Mutants of a minibinder against a surface-adhesin protein E-like domain

The target was a surface-adhesin protein E-like domain-containing protein from Betaproteobacteria.

Target sequence: MKKLCATLFALAATMAHAEWVKIDVKSSDQIERFIDPNRIRQSGPMNTMRRVWELSNLPTRMPNTARSIKSYIEYDCKDRRIRTIEEAFFSQHFAQGEPLAAMNQATKLGDWRDMGKGGADEMIFDRVCPSG

Starting design, a 94-residue minibinder: SKEKAARKFWNAIRDFYLELVKHIKKLDKEKIDKFLDQVLALYQKMLKEPEKGEETLKDMKDAYKEFKKSSGGLLDKAMEKLLKAMKEFIKANK

Predicted structure:
Amino acid sequence: MKKLCATLFALAATMAHAEWVKIDVKSSDQIERFIDPNRIRQSGPMNTMRRVWELSNLPTRMPNTARSIKSYIEYDCKDRRIRTIEEAFFSQHFAQGEPLAAMNQATKLGDWRDMGKGGADEMIFDRVCPSG
Amino acid sequence: SKEKAARKFWNAIRDFYLELVKHIKKLDKEKIDKFLDQVLALYQKMLKEPEKGEETLKDMKDAYKEFKKSSGGLLDKAMEKLLKAMKEFIKANK
Repeated sequence: MKKLCATLFALAATMAHAEWVKIDVKSSDQIERFIDPNRIRQSGPMNTMRRVWELSNLPTRMPNTARSIKSYIEYDCKDRRIRTIEEAFFSQHFAQGEPLAAMNQATKLGDWRDMGKGGADEMIFDRVCPSG
Repeated sequence: SKEKAARKFWNAIRDFYLELVKHIKKLDKEKIDKFLDQVLALYQKMLKEPEKGEETLKDMKDAYKEFKKSSGGLLDKAMEKLLKAMKEFIKANK
């Protein structure tokens, strides 16, 4: 009886975490980039935008001691622009460990910026935006 | 405003980090970690004691000079932008 309850609890916890799919980008940096394809949402006027949860695993710690960044990013599929809606820093890869609350509280909704060519942003854009 | 200047300051630190990792294979990891620890301490000091901002700015320049011995000029442009953001933060907090 007690062993069955513990087993069910462990299975429920395992199935609750996000599924991160790696974006295979050839670049000079060593940042591993991921998206959660199960939580892509349409947004903006006439649903021409996409909101995507992204994860960056850092090759060395940032000055705020972060080892990963979980970001909520909005892509303007019509105008090919990108902005950061939310950003959270974590002490371990895959958004594990301690959330770095001081930096999370300082994060603000960012302005629209142009998307760089040939990088992870463009690859994610092509995956989440309609092709036409 | 003070909030806009603080965000620009953090963004410059983030941009410096992102530029640094583009060259991470060419750089000494222990010296990277040491310098990034210094950047964190100086960032926190600037936020806590902006009235000592010119001293903190000098300390950042000095820390980068030491780091530059191993990193060369690879990060000079990113450091110039970071130092400019620190100067703007000092001005906004007077």

All structures and binding changes here came from a computational model assessing predicted interfaces, and none was measured.

The starting design laid two helices against a site made largely of loops. On the first helix, Tyr17 lay along the target's Leu58 and Thr60 to Pro63, Trp10 met target Met62, Asn64 and Met103, and Arg14 formed a salt bridge with target Glu87. Binder Val21, Ile24 and Lys25 covered the area around target Gln30, Ile31 and Pro59. Binder Ile13 joined Leu36, Val39 and Leu40 of the second helix around target Pro63. Binder Asp33 hydrogen-bonded to target Thr60, and binder Asp37 paired with target Arg61.

Each mutant was made from, and compared with, the parent sequence, meaning the best design up to that point. Mutations always refer to the binder.

Mutant 1. V21W replaced a first-helix valine that rested against target Ile31 and Pro59. By the model's reckoning, this mutant was a far weaker binder than the parent sequence. No reliable bound arrangement emerged. The large, rigid indole probably did not fit the space that valine had occupied.

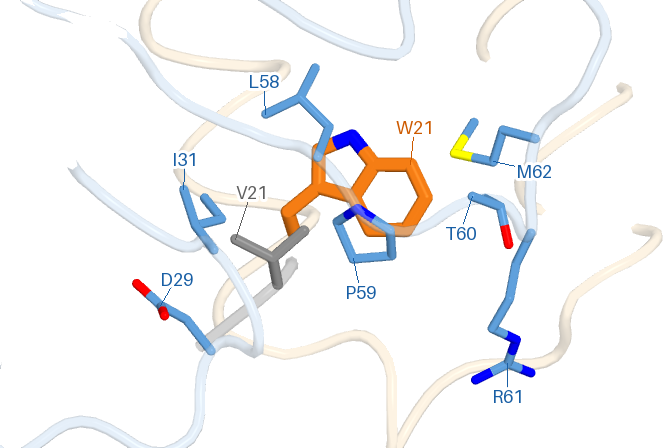
V21W near target Ile31 and Pro59, with the old side chain in gray, the new one in orange and target residues in blue. Here and below, any dashes link polar atoms that lie close in one sampled model; the discussion ignores those that don't recur across predictions.

Mutant 2. E3W changed a first-helix residue with no lasting target contact, and V39W changed one that touched target Pro63. On evaluation, the mutant was predicted to bind more weakly than the parent sequence. The model could not place it with confidence. Crowding at Pro63 seemed the likelier cause, although neither tryptophan was tested alone.

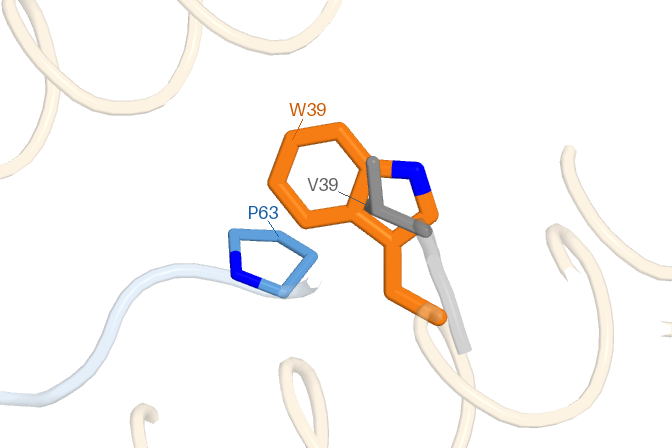
V39W beside target Pro63.

Mutant 3. E3I removed the charge of Glu3, which lay outside the interface. According to the structural model, it left binding essentially unaffected. Ile3 did not engage the target either, so its hydrophobic side chain apparently had nothing to bury against. Binder Val21 picked up a contact with target Asp29, without evident benefit.

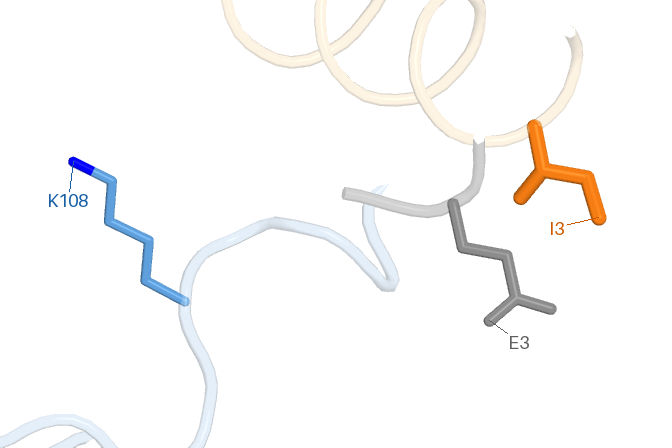
E3I shown with target Lys108.

Mutant 4. I13L altered a contact with target Pro63, while Y17R replaced the ring that lay along target Leu58 and Thr60 to Pro63 and hydrogen-bonded to the Thr60 backbone. The model rated this mutant a much weaker binder than the parent sequence. Its position on the target was uncertain. Arginine would poorly replace a broad aromatic surface and might repel target Arg61, though Leu13 could also have contributed.

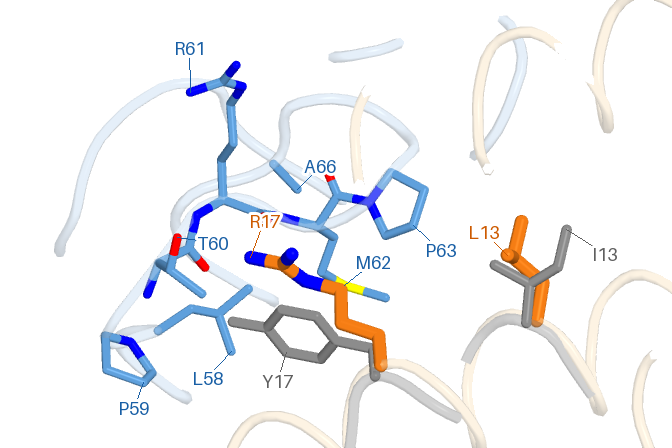
Y17R and I13L overlaid on the parent's pose, with target Leu58 through Pro63.

Mutant 5. L18F changed a first-helix leucine that only grazed target Ile31, and V21L lengthened the valine against Ile31 and Pro59. This mutant was predicted to bind far more strongly and became the parent sequence. Phe18 packed against target Ile31 and Met62, and Leu21 added target Asp29 to valine's contacts. Binder Ile24 exchanged target Thr60 for Asp29, and binder Arg14 lost its packing with Met62. Moderately larger hydrophobic side chains probably filled the space around Ile31 better, but their separate contributions were unknown.

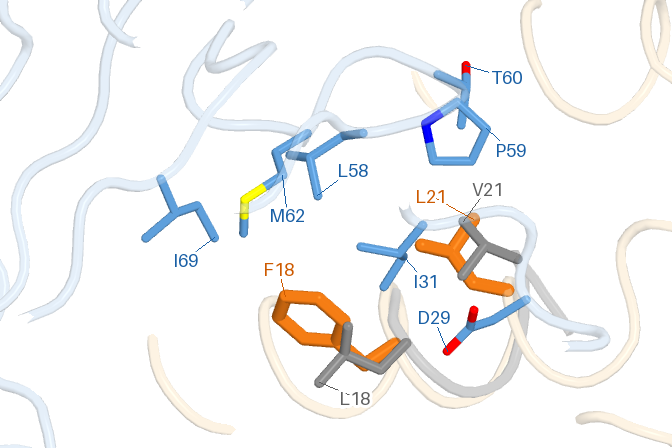
L18F and V21L among target Asp29, Ile31, Pro59 and Met62.

Mutant 6. R7Y replaced a first-helix arginine now resting on target Ala106, and K29Y replaced a second-helix lysine that brushed target Pro59 and Thr60. In the structural model, the pair decreased binding sharply. Tyr7 moved to target Gln105, Tyr29 hydrogen-bonded to target Gln30, and binder Trp10 gained a hydrogen bond to the backbone of target Met103. These contacts did not explain the loss.

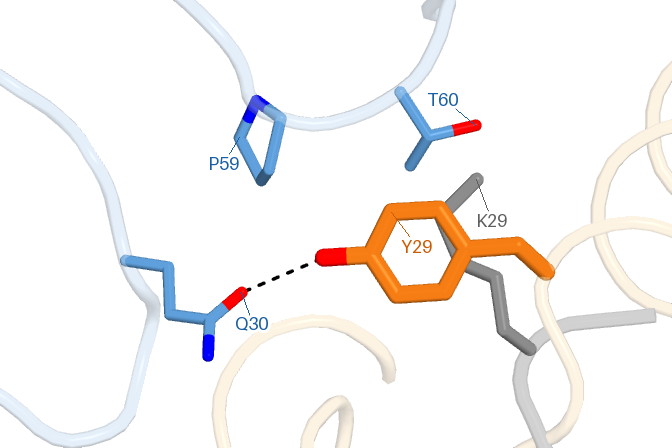
K29Y near target Gln30, Pro59 and Thr60.

Mutant 7. Y17L removed the ring and hydroxyl lying along the target's Thr60 to Pro63 loop, and Y43F removed the hydroxyl from a second-helix residue just reaching target Met103. By the model's estimate, the mutant was a far weaker binder than the parent sequence. No dependable pose was found. As in mutant 4, losing the aromatic ring at 17 was the likely cause, though again a second mutation came with it.

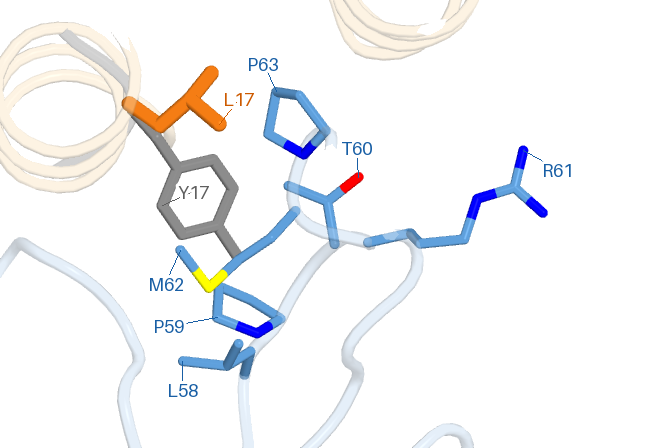
Y17L overlaid on the parent's pose, with target Leu58 through Pro63.

Mutant 8. W10T shrank the side chain packed against target Met62 and Asn64, and K22Y changed a first-helix lysine in slight contact with target Ser28 and Asp29. Evaluation predicted weaker binding than for the parent sequence. Thr10 touched only target Met103, and Tyr22 made a backbone hydrogen bond with Ser28. Binder Ile13 and Leu36 gained contacts with target Met103 and Thr60, respectively. These gains probably could not replace the indole's coverage of Met62, although Tyr22 may have had its own cost.

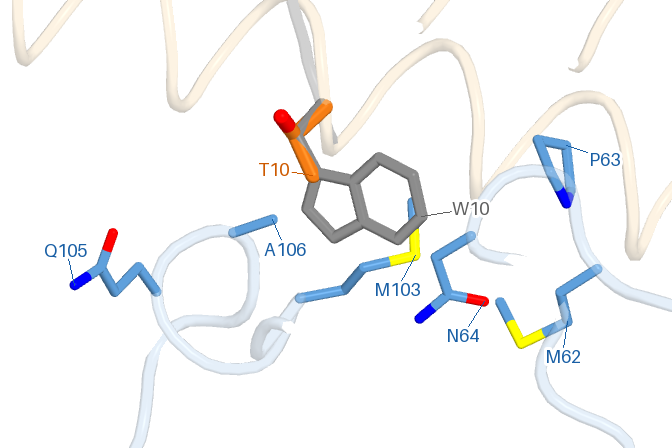
W10T near target Met62, Asn64 and Met103.

Mutant 9. L21M replaced the leucine against target Asp29, Ile31 and Pro59, and L47F enlarged a second-helix residue with no regular target contact. According to the model, the mutations greatly decreased binding. Met21 kept leucine's partners and added target Thr60, while Phe47 stayed off the target. Binder Phe18 traded target Met62 for Ile69, binder Arg14 regained Met62, and binder Trp10 reached target Phe89. The added contacts left the decline unexplained, though a poorer fit at 21 or disturbed packing within the binder was possible.

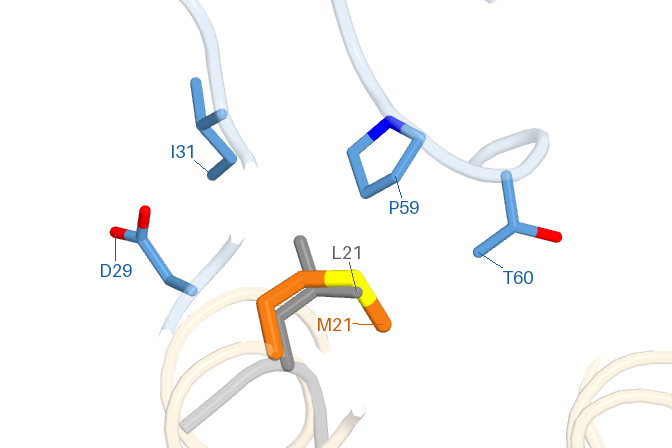
L21M among target Asp29, Ile31, Pro59 and Thr60.

Mutant 10. R7K changed the residue on target Ala106, and I24V shortened one touching target Asp29, Gln30 and Pro59. The model judged this mutant a weaker binder than the parent sequence. Lys7 lost steady contact with the target, and Val24 no longer reached Pro59, although binder Asn11 gained target Thr107. Losing nonpolar contact with the proline ring was a plausible cause, but this pair alone could not establish it.

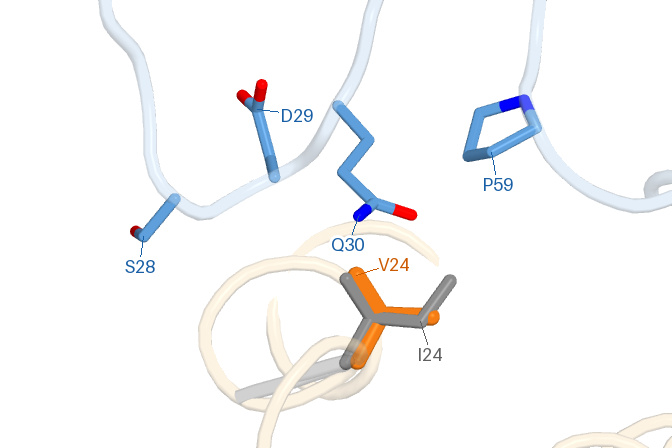
I24V near target Asp29, Gln30 and Pro59.

Mutant 11. L40G removed a second-helix side chain that packed against target Pro63. The mutant was computed to bind more strongly and became the parent sequence, now carrying L18F, V21L and L40G. Gly40 made only a glancing contact with Pro63, so no new interaction accounted for the gain. Removing leucine may have let the loop settle more comfortably against the helix, despite glycine's usual cost to helix stability.

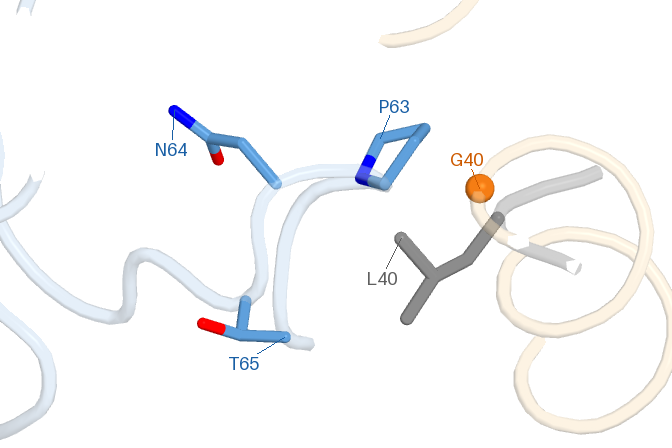
L40G beside target Pro63, Asn64 and Thr65.

Mutant 12. R7K, this time alone, replaced the arginine on target Ala106. According to the structural model, binding was about unchanged. Lys7 only skimmed target Asn104, binder Asn11 gained target Thr107, and binder Lys22 lost a backbone hydrogen bond with target Ser28. The Ala106 contact thus appeared dispensable, which pointed to I24V as the likelier liability in mutant 10.

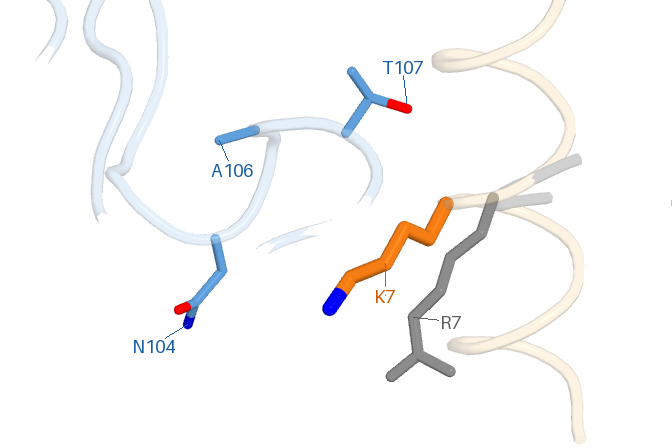
R7K near target Asn104, Ala106 and Thr107.

Mutant 13. I13G removed a first-helix side chain touching target Pro63, and L21M again replaced the leucine against target Asp29, Ile31 and Pro59. By the model's reckoning, this was a much weaker binder than the parent sequence. Gly13 lost contact, Met21 kept leucine's partners, and binder Phe18 gained target Ile69. A gap beside Pro63 or a less stable helix could have been responsible. So could the more flexible methionine, which was shared with mutant 9.

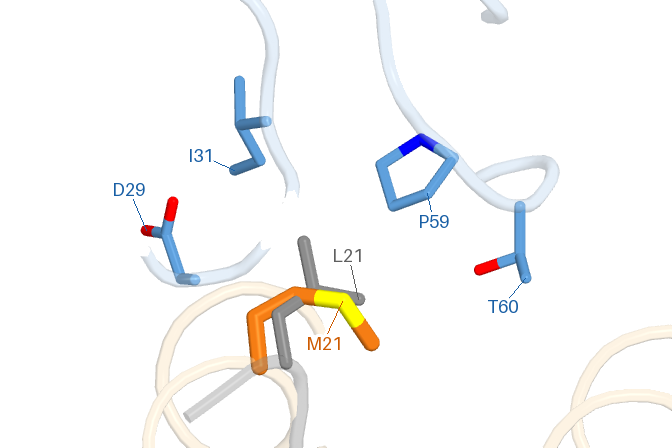
L21M with target Asp29, Ile31, Pro59 and Thr60.

Mutant 14. L36W enlarged another second-helix residue resting on target Pro63. On evaluation, it was expected to bind more weakly than the parent sequence. Trp36 still touched Pro63 and binder Trp10 gained target Phe89, but binder Tyr17 lost its own contact with the proline. The indole probably disturbed the close packing there, echoing the suspected crowding by Trp39.

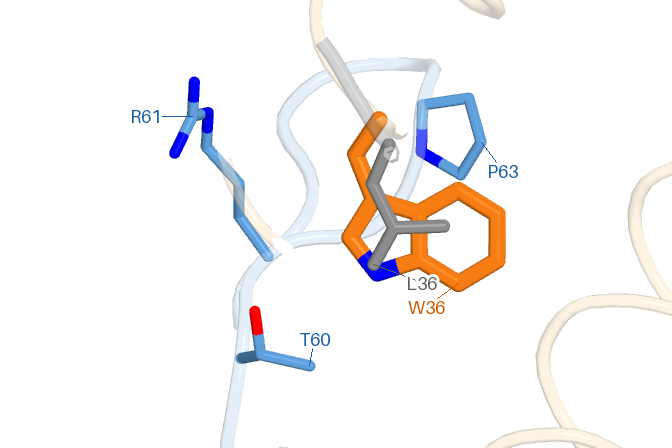
L36W beside target Thr60, Arg61 and Pro63.

Mutant 15. R7E reversed the charge next to target Ala106, and F18V shrank the residue on target Ile31. The structural model indicated that the pair decreased binding. Glu7 merely brushed target Ala106 and Thr107, and Val18 fell out of steady contact. Since mutant 12 had tolerated losing the Ala106 contact, uncovering Ile31 seemed the better explanation, although the charge reversal was not tested separately.

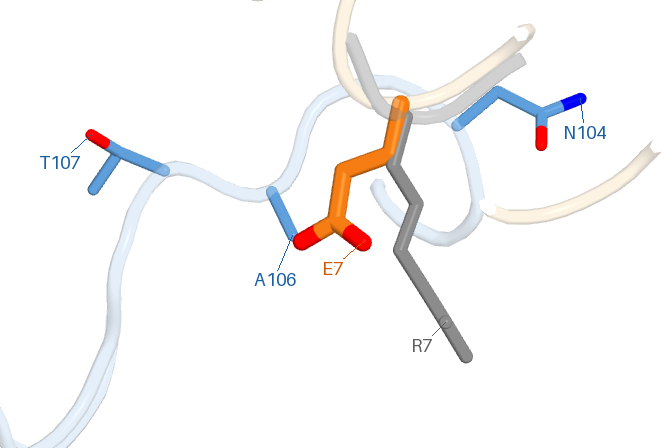
R7E near target Asn104, Ala106 and Thr107.

Mutant 16. Y17F removed the hydroxyl from the tyrosine that hydrogen-bonded to the backbone of target Thr60, and K25P replaced a lysine lying against target Gln30. The model made this mutant a weaker binder than the parent sequence. Phe17 kept the ring's packing but lost the hydrogen bond, Pro25 barely reached target Ser28 and Gln30, and binder Arg7 left target Ala106. Either the missing bond or proline's distortion of the first helix could have mattered. The decline was milder than in the mutants lacking a ring at 17.

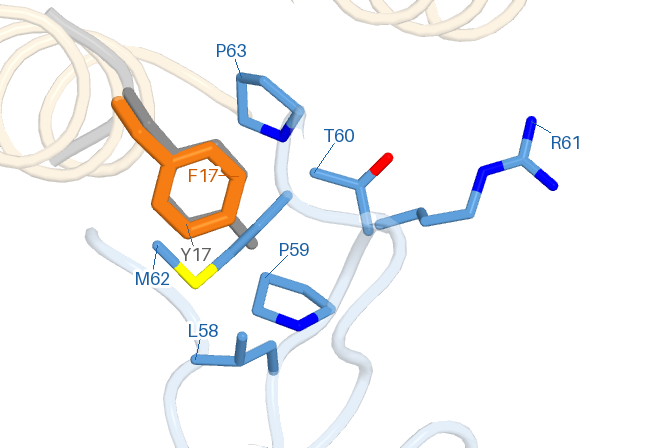
Y17F along target Leu58 through Pro63.

Mutant 17. A6G removed a methyl group from a first-helix position that had no persistent target contact. The mutant was predicted to bind about as strongly as the parent sequence. Gly6 also stayed clear of the target, consistent with this position contributing little to the interface.

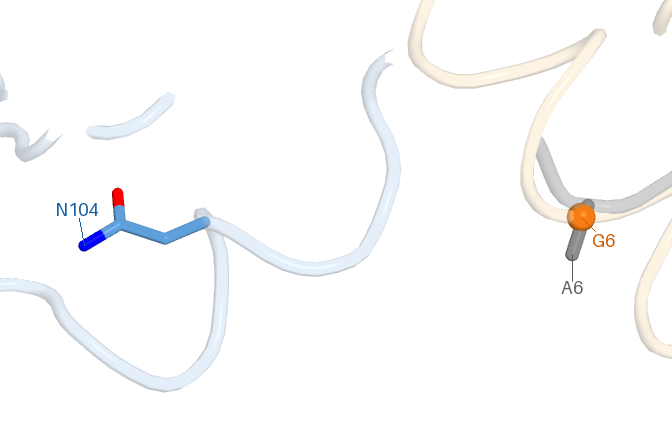
A6G shown with target Asn104.

Mutant 18. Q44S shortened a second-helix glutamine in marginal contact with target Met103. According to the structural model, it left binding much as it was. Ser44 made no steady contact, and binder Trp10 gained target Phe89. The glutamine's light touch had probably been worth little.

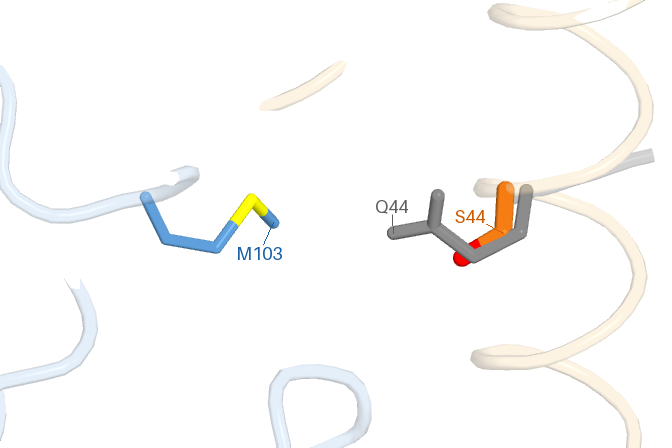
Q44S near target Met103.

The best design overall was mutant 11, carrying L18F, V21L and L40G. It had a confidently modelled interface and was predicted to bind far more strongly than the starting design.

Final sequence: SKEKAARKFWNAIRDFYFELLKHIKKLDKEKIDKFLDQVGALYQKMLKEPEKGEETLKDMKDAYKEFKKSSGGLLDKAMEKLLKAMKEFIKANK

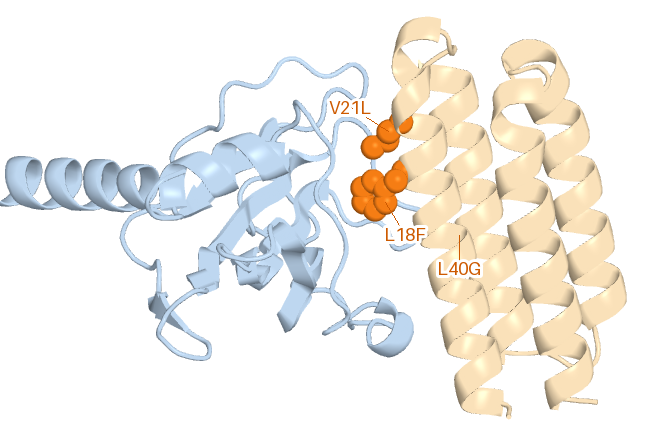
The whole final complex, with the target in pale blue, the binder in pale orange and side chains differing from the start as orange spheres.

For this target, the predictions favored a closely fitted, largely hydrophobic face over the Leu58 to Asn64 segment and the neighboring Ile31. The binder's first helix carried most of it. Tyr17 offered a ring along the loop and a hydrogen bond to the target's Thr60 backbone, while Trp10 covered target Met62 and Met103. Phe18 and Leu21 together suited target Ile31, and Ile24 was long enough to reach target Pro59. Much of this evidence came from paired mutations, so individual preferences remained inferences.

Around target Pro63, the predictions favored aliphatic side chains at binder positions 13, 36 and 39, with glycine preferred over leucine at 40. The binder's polar contacts, Arg14 to target Glu87, Asp33 to target Thr60 and Asp37 to target Arg61, persisted but were never tested. Binder positions 3, 6 and 44 tolerated the single changes E3I, A6G and Q44S, and position 7 accepted lysine.

The clearest things to avoid were tryptophan at 21 or 36. With less certainty, the predictions also argued against tryptophan at 39, methionine at 21, a nonaromatic residue at 17, proline at 25, tyrosines at 7 and 29 together, and smaller side chains at 10, 13, 18 or 24. They favored side chains sized to the available space over those that simply made additional contacts.